The face of the target that this binder covers is mostly strand, edged by loops. It is rich in arginine and lysine, with a few acidic residues among them, and between the charges lie greasy patches built from phenylalanine, valine, leucine and several prolines. A binder here has to satisfy positive charge and cover hydrophobic surface at the same time. The target is an RNA 2',3'-cyclic phosphodiesterase from an unclassified member of Candidatus Omnitrophota, and the binder is a small helical protein of 89 residues. Every structure and every outcome described here is computed by a structure prediction model, and none has been tested at the bench.

Target sequence: MRTFIAIELSAQIHESLAQIQAHLKYSGADVKWVENNNIHLTLKFLGEVDDKKVEEVKANLEAIAKETRPFEITLKDVGAFPKIDYPRVIWAGLDKGVQESKVLAEKIDEALSGIGFEKEARPFAAHLTIGRVRSPKNKAALKEKILSLHSTSYAACPKQSINSIFLFQSTLTPSGSIYTKLHEALLQRVI

Starting binder sequence: ENPLLNLMDAFMQDSYRDIAYAEEQAEKDGSTKALEKAAKKLAKQMSEKDAEEIFKLAETPEGQKEIEQYEKFDPRGLLIFKQVLKLKQ

A model of the two together, with the target as the first chain:
């Protein structure tokens, strides 16, 4: 089954991302916008994984989660990979939770390399993918809309407490991806 | 409505960061090595069932039209898509 490990976003974070996507749509840029309820913080993509390996993944996630304290995330900025003047992937960034997410993703990558998963070639960069650019149409207007989000106040950004990491199954369909929760690993409880 | 492209976008979503950097490299120096490496990784992650559905859609007149319109706007993104399909044949 096709699987990935991710942090699930709250309804309030999803609503903020929908507003960001709506704002950027006014650029007229040629972007395939990610379906809002499918936006997540991916920690590691696993690809096709058999049932025995899935159980090994679950066990590793449980061990990592027990060592990881809950943390907060907040949104900050919008950017593009590889860079804003050559935009291919449009993402929303984090402010709170950047380092915590990085440490968690790196622990997962290291632990799963011990059971046969390929290590990531690039260092983890916490980001929420919100669109993929399909052509250079209106890229200057897109850049202007992105930068306008940096200059506006988002001090009232919603906060989300992260208490779990998830193993998801991804089912590909012509209308989009369907995500099914295979496992929830609760982070370390704090009294 | 673009069912073929939607399947490929959904398939590539979690690799878009690496794809974006490989596309920039190809634009700068003409090298396709990074795109080919990304395509090999993606092909290993694609099931035979998904590959068959993509091939079926690509063979239709509607799917060919999707490919032609996309090539007009993003030929480099189409390159990695074509490389994935070639590796799955």
């Amino acid at each position: 089954m096709r699987t990935f490990i991710a942090i699930e976003l709250s309804a309030q974070i999803h609503e903020s991302l929908a507003q960001i996507q709506a704002h950027l749509k006014y650029s007229g840029a040629d972007v395939k916008w990610v379906e809002n309820n499918n936006i997540h913080l991916t920690l590691k993509f696993l690809g096709e994984v058999d049932d025995k390996k899935v159980e090994e993944v679950k066990a590793n996630l449980e061990a990592i989660a027990k060592e990881t304290r809950p943390f907060e995330i907040t949104l900050k900025d919008v950017g593009a990979f590889p860079k804003i003047d050559y935009p291919r992937v449009i993402w929303a960034g984090l402010d709170k939770g950047v380092q915590e997410s990085k440490v968690l993703a790196e622990k997962i990558d290291e632990a799963l390399s011990g059971i046969g998963f390929e290590k990531e070639a690039r260092p983890f960069a916490a980001h929420l993918t919100i669109g993929r650019v399909r052509s250079p149409k209106n890229k200057a207007a897109l850049k202007e809309k992105i930068l306008s989000l940096h200059s506006t106040s988002y001090a009232a950004c919603p906060k989300q407490s992260i208490n779990s990491i998830f193993l998801f199954q991804s089912t590909l369909t012509p209308s989009g991806s369907i995500y099914t929760k295979l496992h929830e690993a609760l982070l370390q409880r704090v009294i | 409505e673009n069912p073929l492209l939607n399947l490929m976008d959904a398939f590539m979503q979690d690799s878009y960061r690496d794809i974006a950097y490989a596309e920039e490299q190809a634009e700068k120096d003409g090298s396709t090595k990074a795109l080919e490496k990304a395509a090999k990784k993606l092909a290993k992650q694609m099931s035979e069932k998904d590959a068959e559905e993509i091939f079926k859609l690509a063979e239709t007149p509607e799917g060919q039209k999707e490919i032609e319109q996309y090539e007009k706007f993003d030929p480099r993104g189409l390159l990695i898509f074509k490389q994935v399909l070639k590796l799955k044949q």

Each trial changes the baseline, meaning the best design so far, and a mutation is carried forward only if the design containing it is predicted to be better.

With Y16W installed, the binder is predicted to prove far superior to the starting design, so W16 enters the baseline. Position 16 is in helix 2, where the binder's tyrosine lies against V89 and R132 of the target. Tryptophan keeps both neighbors and reaches T129 as well, while E27 of the binder loses its contact with Y86. The likely reason is size: a larger aromatic ring covers more of this mixed surface of valine and arginine side chains.

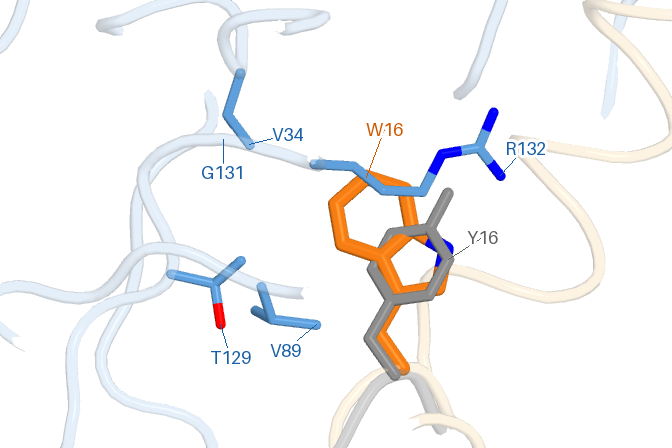
Close-up of Y16W, with the old side chain in gray, the new one in orange and target residues V34, V89, T129, G131 and R132 in blue. In every panel, a dashed line is a polar contact in that particular model; the text counts only contacts that most of the models share.

Once E23Y + E24M is introduced, the interaction between binder and target is predicted to strengthen, and both mutations join the baseline. These neighbors sit further along helix 2. In the baseline, E23 forms a salt bridge with the target's R88, while E24 pairs with K83 and touches P82 and Y86. Afterward Y23 lies against P82 and M24 only grazes it, so both salt bridges are gone. Elsewhere, the binder's L5 and N6 gain contacts with R134, and N6 also meets K32, though W16 gives up T129 and R132. An aromatic ring suits a proline, which may help offset the lost charge pairs, but the trial cannot divide the credit between the two mutations.

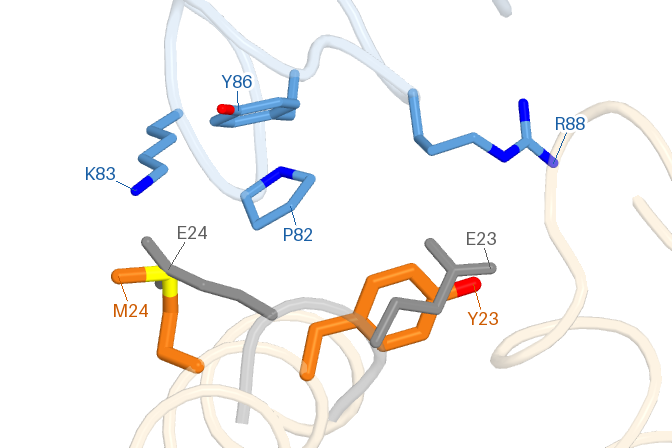
Close-up of E23Y + E24M, with target residues P82, K83, Y86 and R88.

Assuming the binder acquires F11Y + D18E, the complex is expected to be less stable than the baseline, which stays as it was. F11, in helix 1, rests on the target's R2 and L172, and its backbone hydrogen-bonds to R2; Y11 keeps all of this. D18, in helix 2, forms a salt bridge with R122 but sits close to the like-charged E120. E18 keeps the salt bridge and loses the awkward neighbor. The one visible loss is the hydrogen bond from the binder's D14 to T42. The local contacts therefore do not explain the result, and either mutation could be responsible.

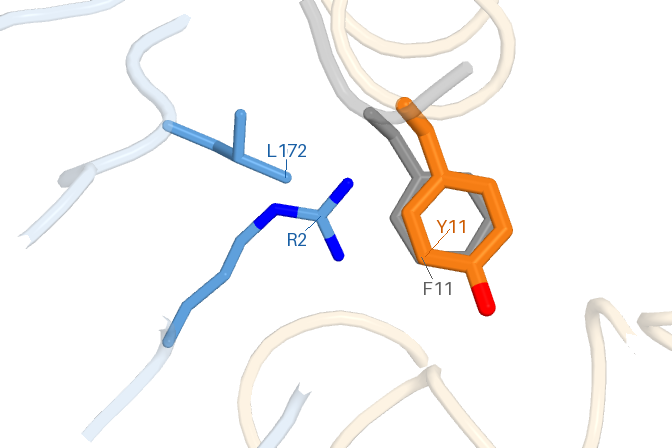
Close-up of F11Y, with target residues R2 and L172.

With F11Y + Y21F installed, the binder is predicted to prove inferior to the baseline, and neither mutation is kept. This time Y11 still touches R2 and L172 but loses its backbone hydrogen bond to R2. At position 21 in helix 2, phenylalanine lies against R122 just as tyrosine does. Q13 of the binder picks up T129, while D14 again loses T42. A plausible inference is that the added hydroxyl sits poorly beside greasy L172, but F11Y has not been tried alone.

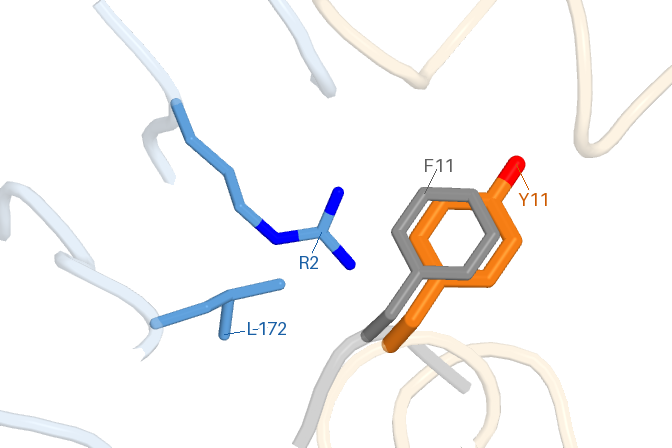
Close-up of F11Y in the trial that pairs it with Y21F, with target residues R2 and L172.

Once L79F is introduced, the interaction is predicted to persist essentially unaltered, and the baseline keeps its leucine. Position 79 lies in helix 6, away from the target, and neither side chain makes a lasting contact there. Exchanging one hydrophobic residue for a bulkier one at this distance gives the interface little to respond to.

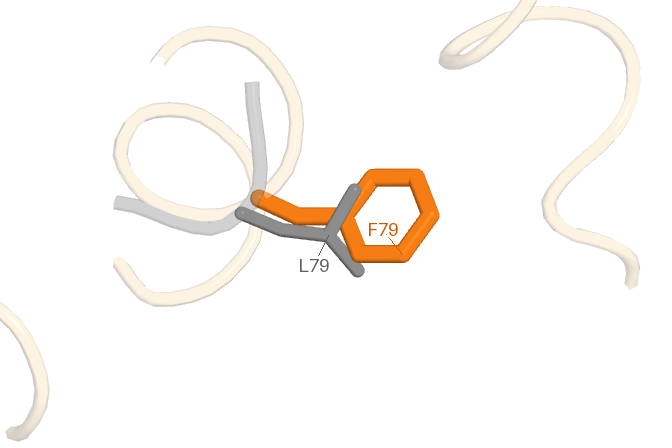
Close-up of L79F, with no target residue near enough to be drawn.

Assuming the binder acquires Y21L + M24D, the complex is expected to be far less stable than the baseline, and both mutations are dropped. L21 still lies against R122, and D24 sits on P82, which M24 only grazes. D9 of the binder even gains a salt bridge with R132. Against that, N6 loses K32 and Y23 loses P82. A charged carboxylate is a poor match for the hydrophobic face of a proline, which may be part of the trouble, though the leucine arrives in the same trial and may share the blame.

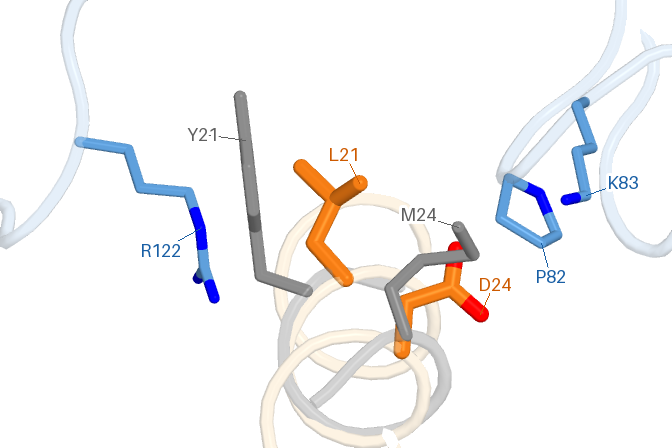
Close-up of Y21L + M24D, with target residues P82, K83 and R122.

With K72E installed, the binder is predicted to prove equivalent to the baseline, which remains unchanged. Position 72 is in helix 5, and neither the lysine nor the glutamate settles against the target. Even a full reversal of charge appears to matter little where the side chain has no partner.

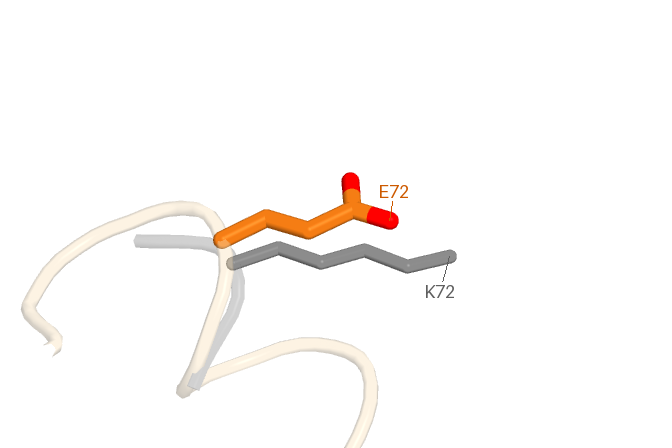
Close-up of K72E, with no target residue near enough to be drawn.

Once Y21N is introduced, the interaction is predicted to hold at about the same strength, so the baseline keeps Y21. The smaller, polar asparagine still lies against the target's R122. Around it, R17 of the binder comes closer to the like-charged R122, N6 loses K32 and Q45 loses G47. The shared contact with R122 fits the flat outcome, suggesting that this spot does not depend on an aromatic ring.

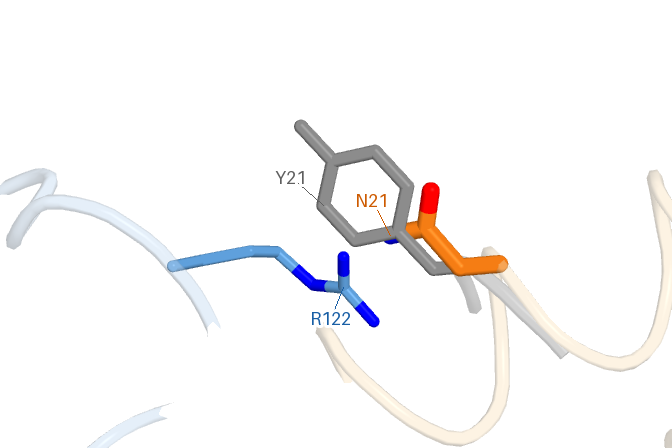
Close-up of Y21N, with target residue R122.

Assuming the binder acquires F11K + D74E, the complex is expected to be far less stable than the baseline, which stands. In that baseline, F11 covers R2 and L172, while D74, in a loop, forms a salt bridge with R88. The model does not place the variant reliably, so its new contacts cannot be read. Lysine swaps a hydrophobic ring for a positive charge beside the target's R2, a likely source of harm. D74E keeps its negative charge, yet its share remains unknown.

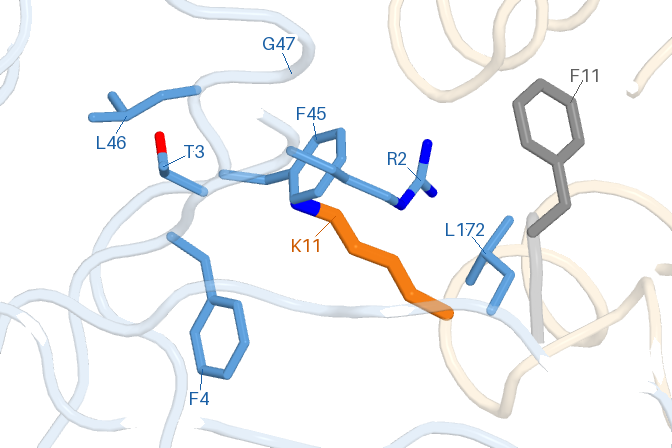
Close-up of F11K laid onto the earlier design's pose, with target residues R2, T3, F4, F45, L46, G47 and L172.

With Q13V + F73Y installed, the binder is predicted to prove inferior to the baseline, and neither mutation is carried on. Q13, in helix 1, hydrogen-bonds to the target's R132 and Y179; V13 touches only T129. F73, in helix 5, nestles among R88, V133, R134, S135 and P136, and Y73 keeps these neighbors while adding a hydrogen bond to the backbone of P87. Valine's side chain cannot hydrogen-bond, so the loss at position 13 is the more natural suspect. Contacts also disappear at L5, W16 and R17, although D9 gains a salt bridge with R132.

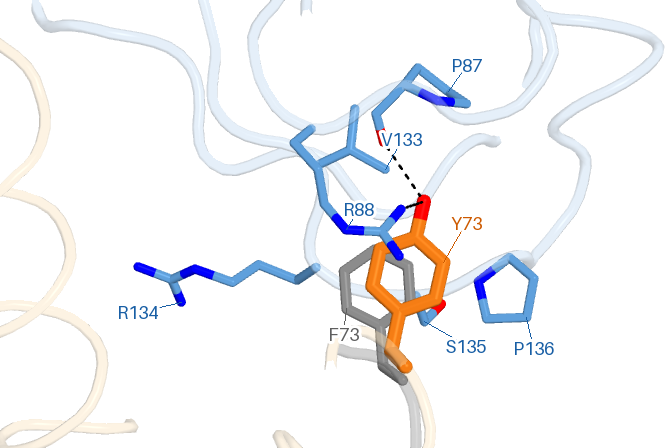
Close-up of F73Y, with target residues P87, R88, V133, R134, S135 and P136.

Once M24I is introduced, the interaction is predicted to stay about as strong as before, and the baseline retains methionine. Both side chains graze P82 from helix 2, and the only other change is a new contact between the binder's Q13 and T129. One uncharged, hydrophobic side chain seems to do the job of the other here.

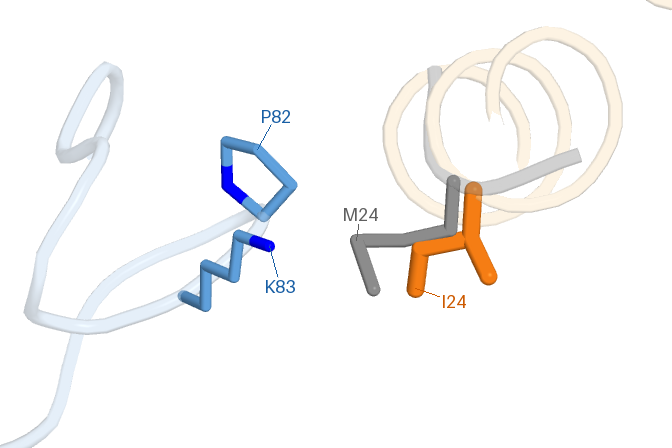
Close-up of M24I, with target residues P82 and K83.

Assuming the binder acquires Y21N + E53K, the complex is expected to be more stable than the baseline, so N21 and K53 are both carried forward. N21 lies against R122, as Y21 does. In helix 4, E53 touches the target's P174, whereas K53 hydrogen-bonds to the backbone of L172, and nearby L57 takes up contact with P174. Q45 loses G47. Since Y21N alone is predicted to change little on this same baseline, E53K probably supplies most of the gain, perhaps because the long lysine reaches polar backbone, though the pair may also work together.

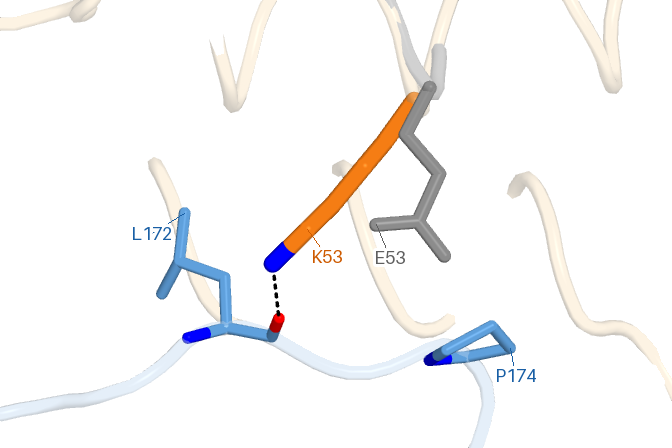
Close-up of E53K, with target residues L172 and P174.

With I19V + K41R installed, the binder is predicted to prove inferior to the new baseline, which is left alone. I19, in helix 2, has no lasting contact with the target, and neither does V19. K41, in helix 3, lightly touches E118, while R41 forms salt bridges with E118 and E120. D9 also gains one with R132. Yet Q13 loses its hydrogen bond to R132, W16 loses F81 and R17 loses H127. The new charge pairs evidently do not make up the difference, and the contacts do not show which mutation is to blame.

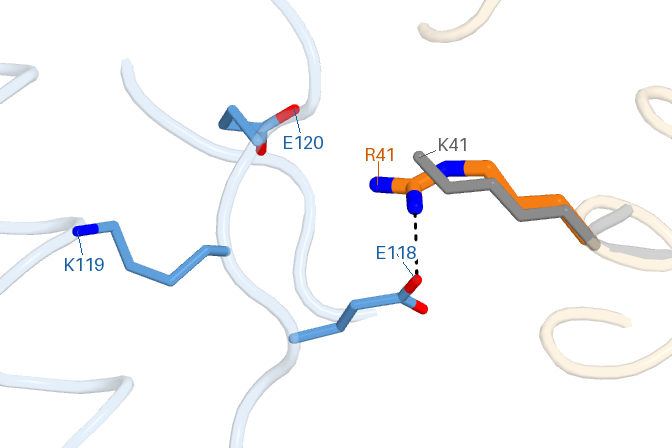
Close-up of K41R, with target residues E118, K119 and E120.

Once P3K + D18Q is introduced, the interaction is predicted to weaken, and the baseline keeps P3 and D18. At the start of helix 1, K3 still rests on the target's P174, as P3 does. D18 has a salt bridge with R122, and Q18 has no lasting contact at all. K41 gains a salt bridge with E120 and Q45 regains G47, while W16 loses F81 and L57 loses P174. Neutral glutamine cannot replace the charge pairing with R122, a reasonable partial explanation, but P3K may contribute.

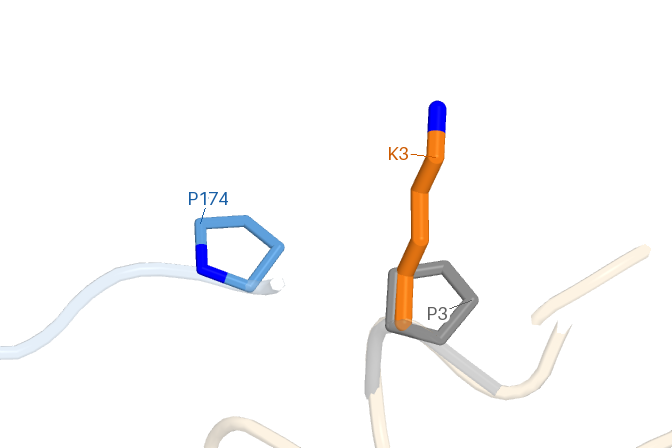
Close-up of P3K, with target residue P174.

Assuming the binder acquires R17I + N21L, the complex is expected to be less stable than the baseline, and both mutations are discarded. R17, in helix 2, spans F81, R122, A125 and H127, and its side chain hydrogen-bonds to the backbone of P123. I17 keeps only F81 and H127. L21 still touches R122, but W16 loses F81 and M24 loses K83. The shorter, nonpolar isoleucine cannot make the hydrogen bond, which probably costs something, though the leucine's effect is not separated.

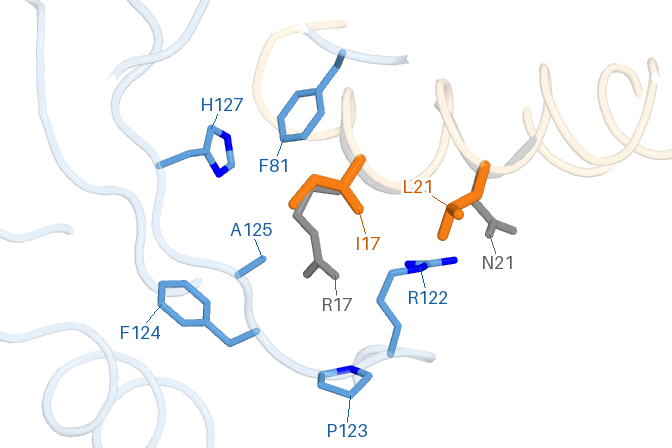
Close-up of R17I + N21L, with target residues F81, R122, P123, F124, A125 and H127.

The best design overall is therefore the one carrying Y16W, Y21N, E23Y, E24M and E53K, predicted to be far better than the starting binder.

Final binder sequence: ENPLLNLMDAFMQDSWRDIANAYMQAEKDGSTKALEKAAKKLAKQMSEKDAEKIFKLAETPEGQKEIEQYEKFDPRGLLIFKQVLKLKQ

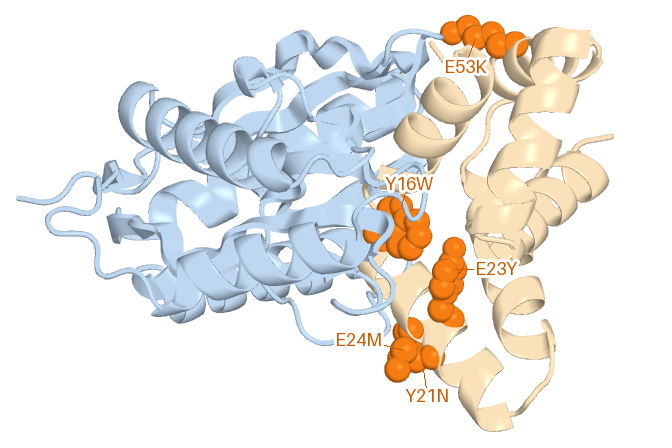
The whole final complex, with the target in pale blue, the binder in pale orange and the side chains that differ from the start as orange spheres.

What the predictions favor for this target is a binder whose second helix carries much of the interface. Position 16 wants a broad aromatic, with tryptophan preferred to tyrosine, against F81, R88 and V89. Tyrosine at 23 and an uncharged, hydrophobic residue at 24 suit the surface around P82; methionine and isoleucine look interchangeable at 24, and aspartate is best avoided, though it was tried only alongside Y21L. Arginine at 17 and a negative charge at 18, facing R122, look worth keeping, but the evidence comes from paired mutations. Position 21 accepts either tyrosine or asparagine.

In helix 1, phenylalanine at 11 covers R2 and L172, and every trial that replaces it is predicted to be worse, always with a second mutation present. Glutamine at 13 offers hydrogen bonds to R132 and Y179 that valine cannot. In helix 4, lysine at 53 probably helps by reaching the backbone of L172. Positions 72 and 79 touch nothing, and the changes tried there have little predicted effect. Nor is a new salt bridge a gain in itself: K41R brings two, yet its trial is predicted to be worse. The safer course is to match greasy surface with greasy side chains, and to spend charge and hydrogen bonds where the target offers a partner without disturbing the contacts around them.